Target, large ribosomal subunit protein uL24 from the Terrabacteria group: MYIKKGDKVQVLSGKDRGKQGVVLRALPAENKVVVEGVSVVKKAVKPNAANQQGGIVSQEAPIDASNVNLVCPECGKVTRVGHEKDGKNKLRVCKKCGHKF

Starting binder, a nanobody numbered sequentially along its chain: QVQLAESGGGLVQPGGSLRLSCSASGGTDGINYMGWYRQAPGKQRELVASITDFGGTTTNYADSVKGRFTISRDNVEKRVYLEMNNLKPEDTAVYYCNAQVLIDDYWGQGTQVTVSS

The two are predicted to dock like this:
């Protein structure tokens, strides 16, 4: 899976098709990602140290990584990516503008 | 299929100002990116400014135009504007409106901007 935490992505299909968001968490073992504002569900949360009152919160459920495309950080377009090695690092190459990231 | 129409180009003296406008029609639902590109003779088309809906309104500018150009958008009328101030001869080019729907790009016909004394 080449999608990383902090990437901008666009959802390809389903009820959230066309929505864009930042990857909050990558789940490589499951080939899934959690994307801000995508697949939002309501969940009851018991009181804890960070939220002493508890209640109902909205949170993003994981979605299949194959259901998103990257948004290029340089040109801002939704794009497929190529791949290129830079020493030990693998870079993603924007197919719209050629930016390596 | 989105159709784009640019207007507002012309001849202006150095230090002058122009306001470009681009209207989108046809299948404009799902536009997630609009931008202005320019191409001078013998050069590659280059990004000037873009505007997206990510996290609210997000704008981006080429370094060569920062502080001089402003992109803005009217979502009701499906228009994007480029306000160009303190124009320089090196800004001379054909300016193209660009929109993206999902992953597909659409381009206008272009409008000529010439900065000359």
């Amino acid at each position: 899976m080449y999608i990383k935490k902090g990437d901008k992505v666009q959802v390809l299909s389903g009820k959230d098709r066309g929505k864009q968001g930042v990857v909050l968490r990558a789940l490589p073992a499951e080939n899934k990602v959690v994307v801000e504002g995508v697949s939002v569900v309501k969940k009851a949360v018991k009181p804890n140290a960070a939220n002493q009152q508890g209640g109902i919160v909205s949170q993003e459920a994981p979605i299949d990584a194959s259901n998103v495309n990257l948004v290029c950080p340089e040109c801002g377009k939704v794009t497929r990516v190529g791949h290129e090695k830079d020493g030990k690092n693998k870079l993603r190459v924007c197919k719209k503008c050629g930016h390596k990231f | 299929q989105v159709q784009l129409a640019e207007s507002g180009g012309g001849l202006v003296q150095p230090g002058g100002s122009l306001r470009l406008s681009c209207s989108a029609s046809g299948g404009t639902d799902g536009i997630n990116y609009m931008g202005w590109y320019r191409q001078a003779p013998g050069k590659q088309r280059e990004l000037v400014a873009s505007i997206t809906d990510f996290g609210g309104t997000t704008t981006n500018y080429a370094d060569s135009v920062k502080g001089r150009f402003t992109i803005s958008r009217d979502n009701v009328e499906k228009r994007v504007y480029l306000e160009m101030n303190n124009l320089k001869p090196e800004d001379t080019a054909v300016y193209y409106c660009n929109a993206q729907v999902l992953i597909d790009d659409y381009w206008g016909q272009g409008t000529q901007v010439t900065v000359s004394s």

The site centered on the target loop from P73 to R80, flanked by K96 and by a surface including K8, Q10, R17 and Q20. The binder surrounded target K77 with Y33 of CDR1, framework Y37, and N98, Q100 and D105 of CDR3. Its L102 lay against target R17, and its I103 against V78, T79 and R80. All structures and effects described here were computed, not measured by experiment.

Round 1 combined Y to L at position 33, S to G at 50, T to E at 52 and L to V at 102, and was computed to be strongly unfavorable. Binder Y33 had hydrogen-bonded to the backbone of target C75 and rested on G76 and K77, while S50 and T52 in CDR2 had only grazed that loop. The variant had no reliable placement on the target, and no single mutation could be blamed.

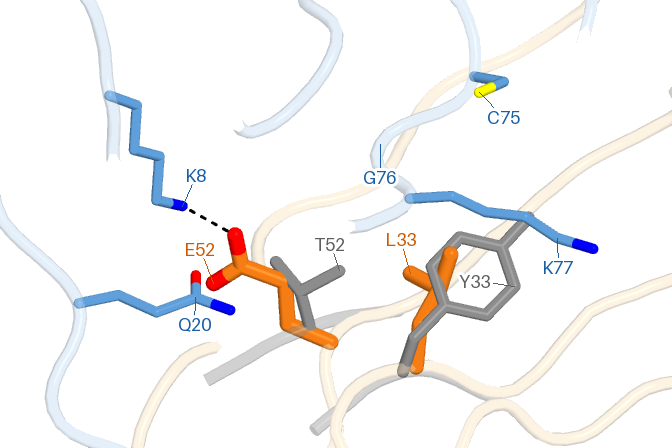
Y to L at 33 and T to E at 52 near target C75, G76 and K77, with old side chains gray, new ones orange and target residues blue. Each close-up shows one of several predicted models, with close polar atoms joined by dashes; the text counts only contacts that most of the models share.

In round 2, Y to N at position 33 alone was computed to be strongly unfavorable, and the starting design remained the baseline. Again no credible complex emerged. Asparagine can form hydrogen bonds, but it probably offered too little nonpolar surface to cover target G76 and K77.

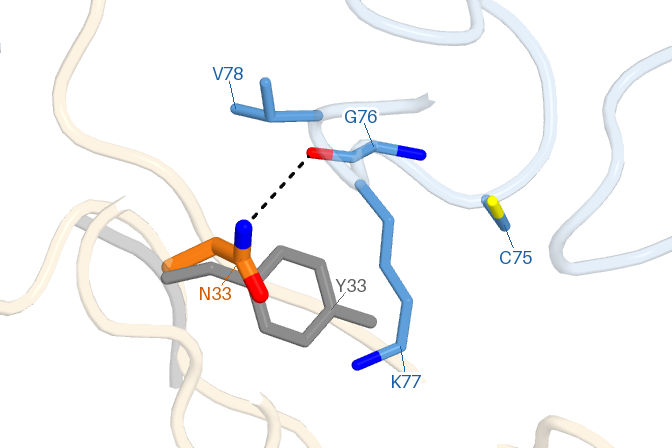
Y to N at 33 beside target C75 to V78.

Round 3 introduced Y to L at position 33, T to K at 58, L to F at 102 and I to L at 103. Computed to be favorable, the set became the baseline. Binder F102 spread across target Q10, L12, R17 and G18, where leucine had reached only R17. L103 added target N69 while keeping the earlier packing and a backbone hydrogen bond to K96, and binder N32 picked up target Q10 and V78. L33 still covered target G76 and K77 but gave up the bond to C75, and K58 made no lasting contact. Broader CDR3 packing plausibly helped, though the mutations were not separated.

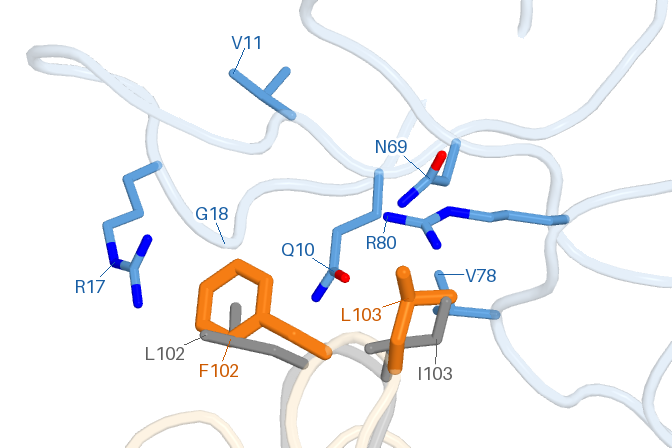
L to F at 102 and I to L at 103 with target Q10, R17, G18, N69 and V78.

Round 4 made F to N at position 54, Q to K at 100, F to D at 102 and L to I at 103, with a result computed to be strongly unfavorable. The binding mode became uncertain. Two aromatic rings were gone, including that of CDR2 residue F54 against target K8 and Q20, and the new lysine may have been repelled by target K77.

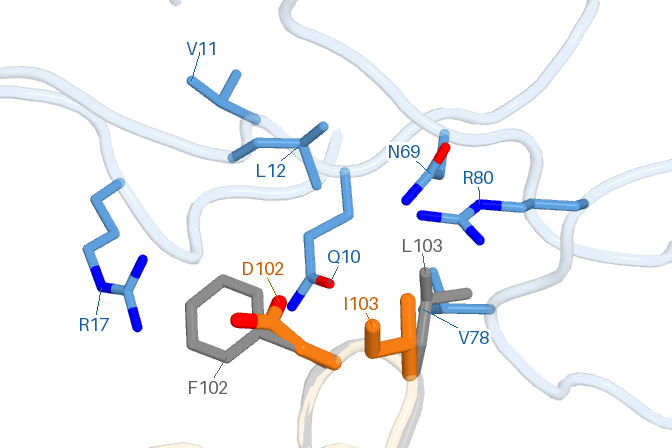
F to D at 102 and L to I at 103, overlaid on the baseline pose near target Q10, R17 and V78.

For round 5, L to N at position 33, F to D at 54, Q to W at 100 and L to E at 103 were together computed to be strongly unfavorable. No dependable pose was found. Three hydrophobic contact residues had turned polar or charged, which probably cost packing even on this basic surface.

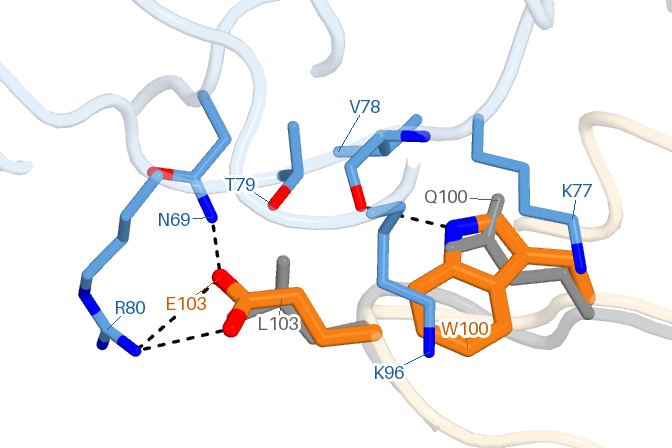
Q to W at 100 and L to E at 103 near target K77, V78 and K96.

Round 6 tested F to M at position 102, which was computed to be unfavorable. Methionine still touched target Q10, L12 and R17 but missed G18, although binder D105 regained packing on K77. A flat ring seemed to cover this patch better than a flexible chain, especially over glycine, which leaves the backbone exposed.

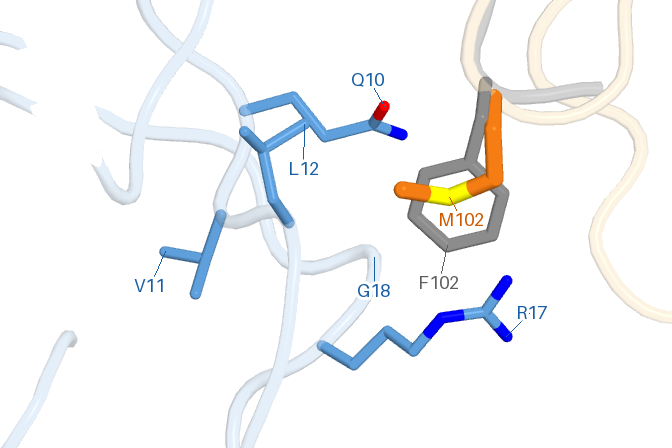
F to M at 102 against target Q10, L12, R17 and G18.

L to V at position 33, in round 7, was computed to be strongly unfavorable. Valine kept the contacts with target G76 and K77, while binder L103 lost N69. So small a change in contacts did not explain so large an effect, though the shorter side chain may have fitted more loosely.

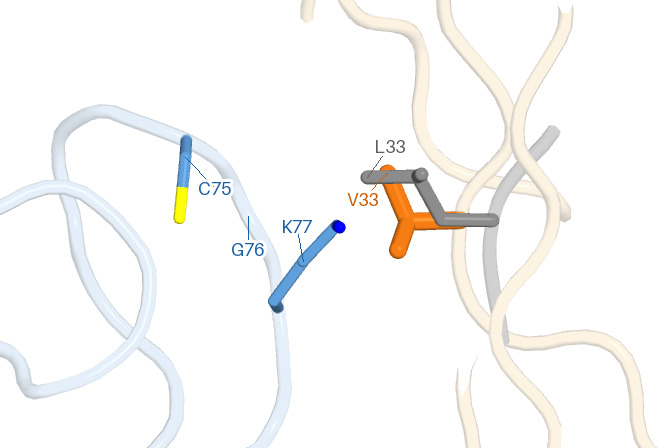
L to V at 33 beside target C75, G76 and K77.

Round 8 brought Q to Y at position 100, F to A at 102 and D to R at 105, and the effect was computed to be strongly unfavorable. The binder adopted another pose, with Y100 against target L24, E36 and E60, R105 paired with E60, and A102 just brushing R25. Binder D105 had formed salt bridges with target K77 and K96, so reversing its charge may have helped displace CDR3.

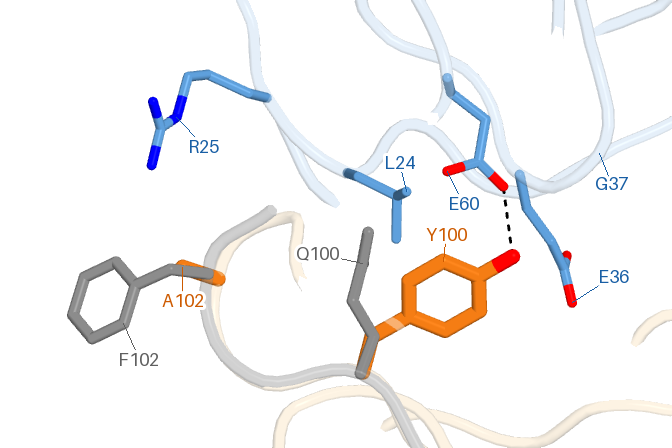
Q to Y at 100 and F to A at 102 near target L24, R25, E36 and E60, with the old binder overlaid on the new pose.

Round 9 changed CDR2 with T to R at position 52, G to D at 55 and T to G at 57. These were computed to be favorable and were carried into a new baseline. None of the old residues had held a steady contact. Now binder D55 formed a salt bridge with target K8, and R52 leaned on G76 as L33 withdrew from it. G57 stayed clear of the target. The charge pair was a likely contributor but was not tested alone.

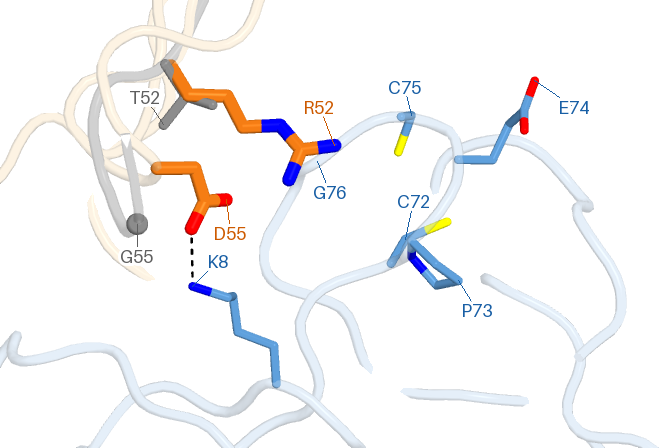
T to R at 52 and G to D at 55 near target K8 and G76.

In round 10, L to Q at position 103 was computed to be unfavorable. Leucine had nestled against target N69, V78, T79 and R80, whereas glutamine only skimmed Q10, L12, V78 and K96. Binder F102 also lost target Q10. The polar amide apparently could not replace the nonpolar packing that held this part of CDR3 down.

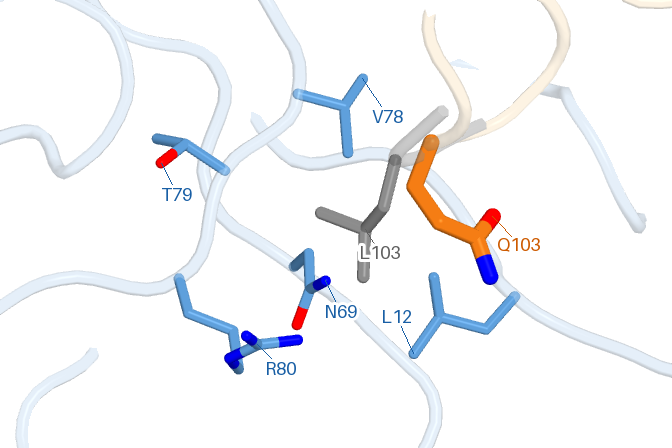
L to Q at 103 among target L12, N69, V78, T79 and R80.

Round 11 joined S to R at position 50, F to N at 54 and L to W at 103, a combination computed to be strongly unfavorable. It could not be placed with confidence. Larger residues may have crowded target C75 and the surface around V78, and the ring that had rested on target Q20 was gone.

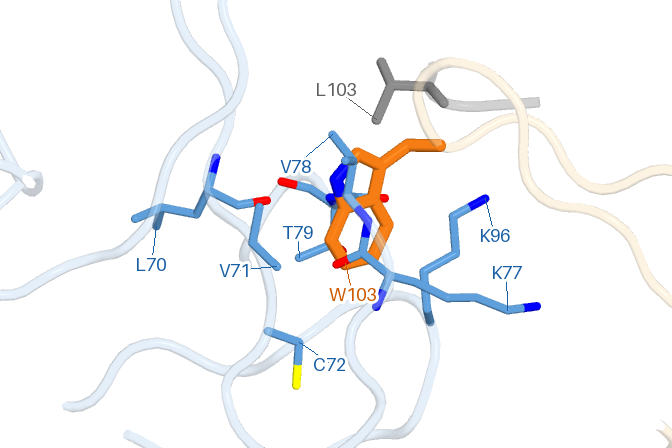
L to W at 103, overlaid on the baseline pose near target V71, V78 and T79.

The mutations of round 12, N to I at position 32, R to N at 52, D to W at 55 and Q to W at 100, were computed to be strongly unfavorable. No convincing complex remained. The side chains that had bonded to target Q10, K8 and the V78 backbone had all become hydrophobic, suggesting that bulk was a poor substitute for polar pairing.

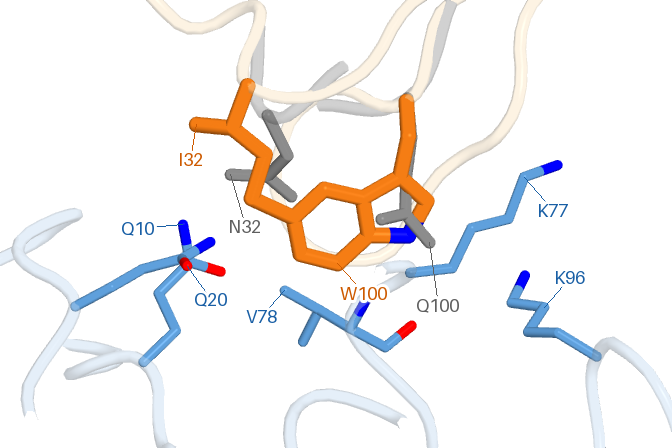
N to I at 32 and Q to W at 100, overlaid on the baseline pose near target Q10, K77 and V78.

In round 13, N to L at position 32, D to Q at 55 and L to W at 103 were computed to be strongly unfavorable. The pose was unresolved here too. Leucine could not keep the side-chain hydrogen bond to target Q10, glutamine lacked the charge to pair with K8, and tryptophan may again have been too large.

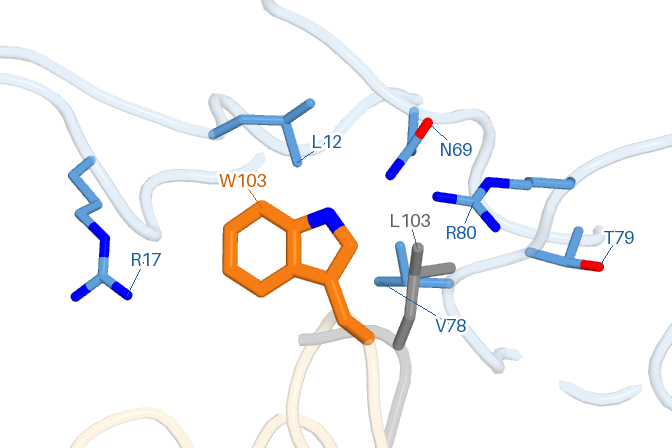
L to W at 103, overlaid on the baseline pose near target N69, V78 and R80.

Round 14, L to I at position 33, was computed to be about neutral, so leucine stayed. Isoleucine touched target G76 as well as K77, without evident benefit. Since it branches near the backbone just as valine does, the earlier valine penalty more likely reflected size than branching.

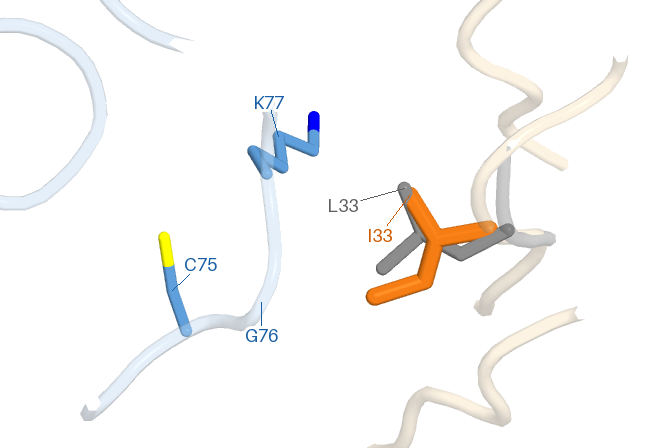
L to I at 33 beside target C75, G76 and K77.

Round 15 made L to M at position 33, D to F at 55, N to L at 98 and D to G at 105, and was computed to be strongly unfavorable. The model offered no trustworthy pose. Binder N98 had hydrogen-bonded to target K77, and the two aspartates had paired with K8, K77 and K96, so three target lysines lost polar partners at once.

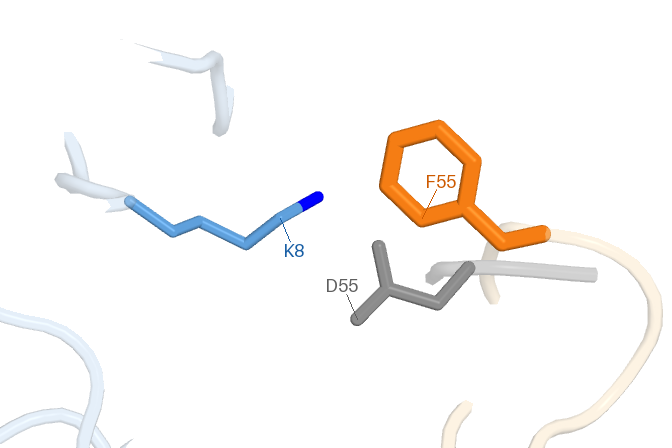
D to F at 55, overlaid on the baseline pose near target K8.

In round 16, Q to N at position 100 was computed to be favorable and entered the baseline. The shorter amide kept its packing on target K77 and its hydrogen bond to the V78 backbone, but no longer packed on V78. Binder N32 exchanged its bond to target Q10 for one to the G76 backbone, and L33 returned to G76. Binder R52 moved near the like-charged target K8, while D55 kept its salt bridge. The shorter reach may have let CDR1 settle closer to the target loop.

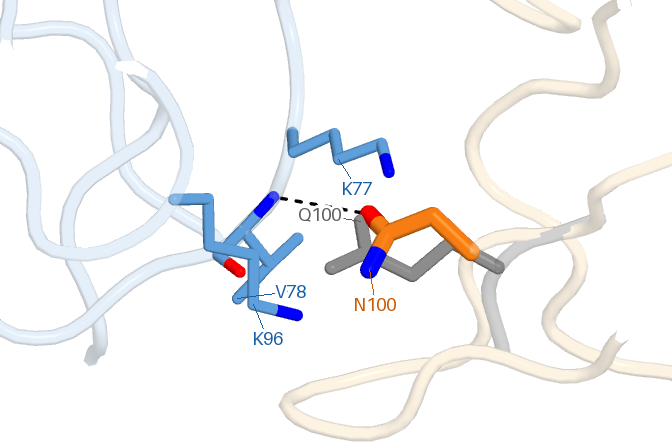
Q to N at 100 beside target K77, V78 and K96.

Round 17 combined N to Y at position 98, F to M at 102 and D to W at 105, and was computed to be strongly unfavorable. No clear binding mode survived. Methionine had already been unfavorable alone, and bulky rings now replaced the small polar partners of target K77 and K96.

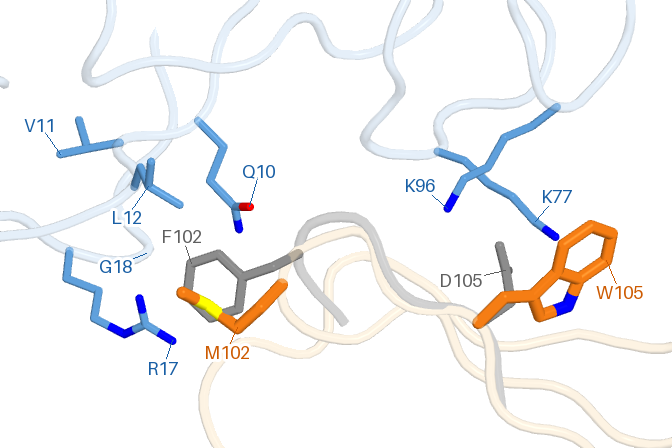
F to M at 102 and D to W at 105, overlaid on the baseline pose near target R17, K77 and K96.

The best design carried the mutations of rounds 3, 9 and 16. Its interface was confidently modelled and was computed to be far more favorable than the starting one.

Final sequence: QVQLAESGGGLVQPGGSLRLSCSASGGTDGINLMGWYRQAPGKQRELVASIRDFDGGKTNYADSVKGRFTISRDNVEKRVYLEMNNLKPEDTAVYYCNANVFLDDYWGQGTQVTVSS

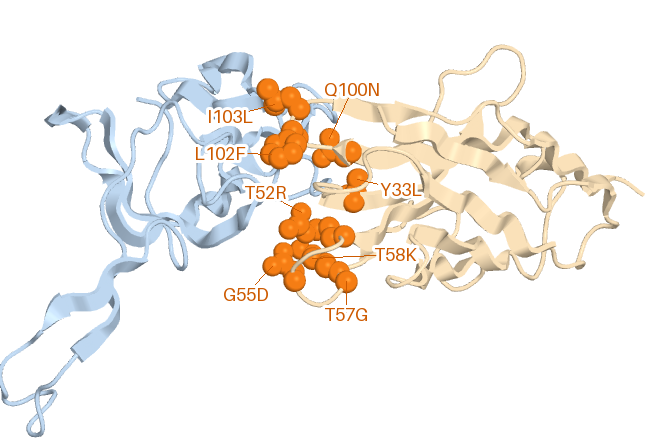
The final complex, with the target pale blue, the binder pale orange and side chains that differ from the start as orange spheres.

The predictions favored a binder that enclosed target K77 with Y37, N98, N100 and D105, and that met target K8 and K96 with aspartates at 55 and 105. Binder N32, R52, N60 and N100 added hydrogen bonds to the target loop's backbone, and F54 rested on target Q20. Single mutations gave the clearest preferences: leucine or isoleucine at 33, asparagine over glutamine at 100, phenylalanine over methionine at 102, and leucine over glutamine at 103. They argued against valine or asparagine at 33. Less certainly, because other mutations came with them, the predictions also disfavored removing the aspartates or F54 and placing bulky aromatics at 98, 100 or 103.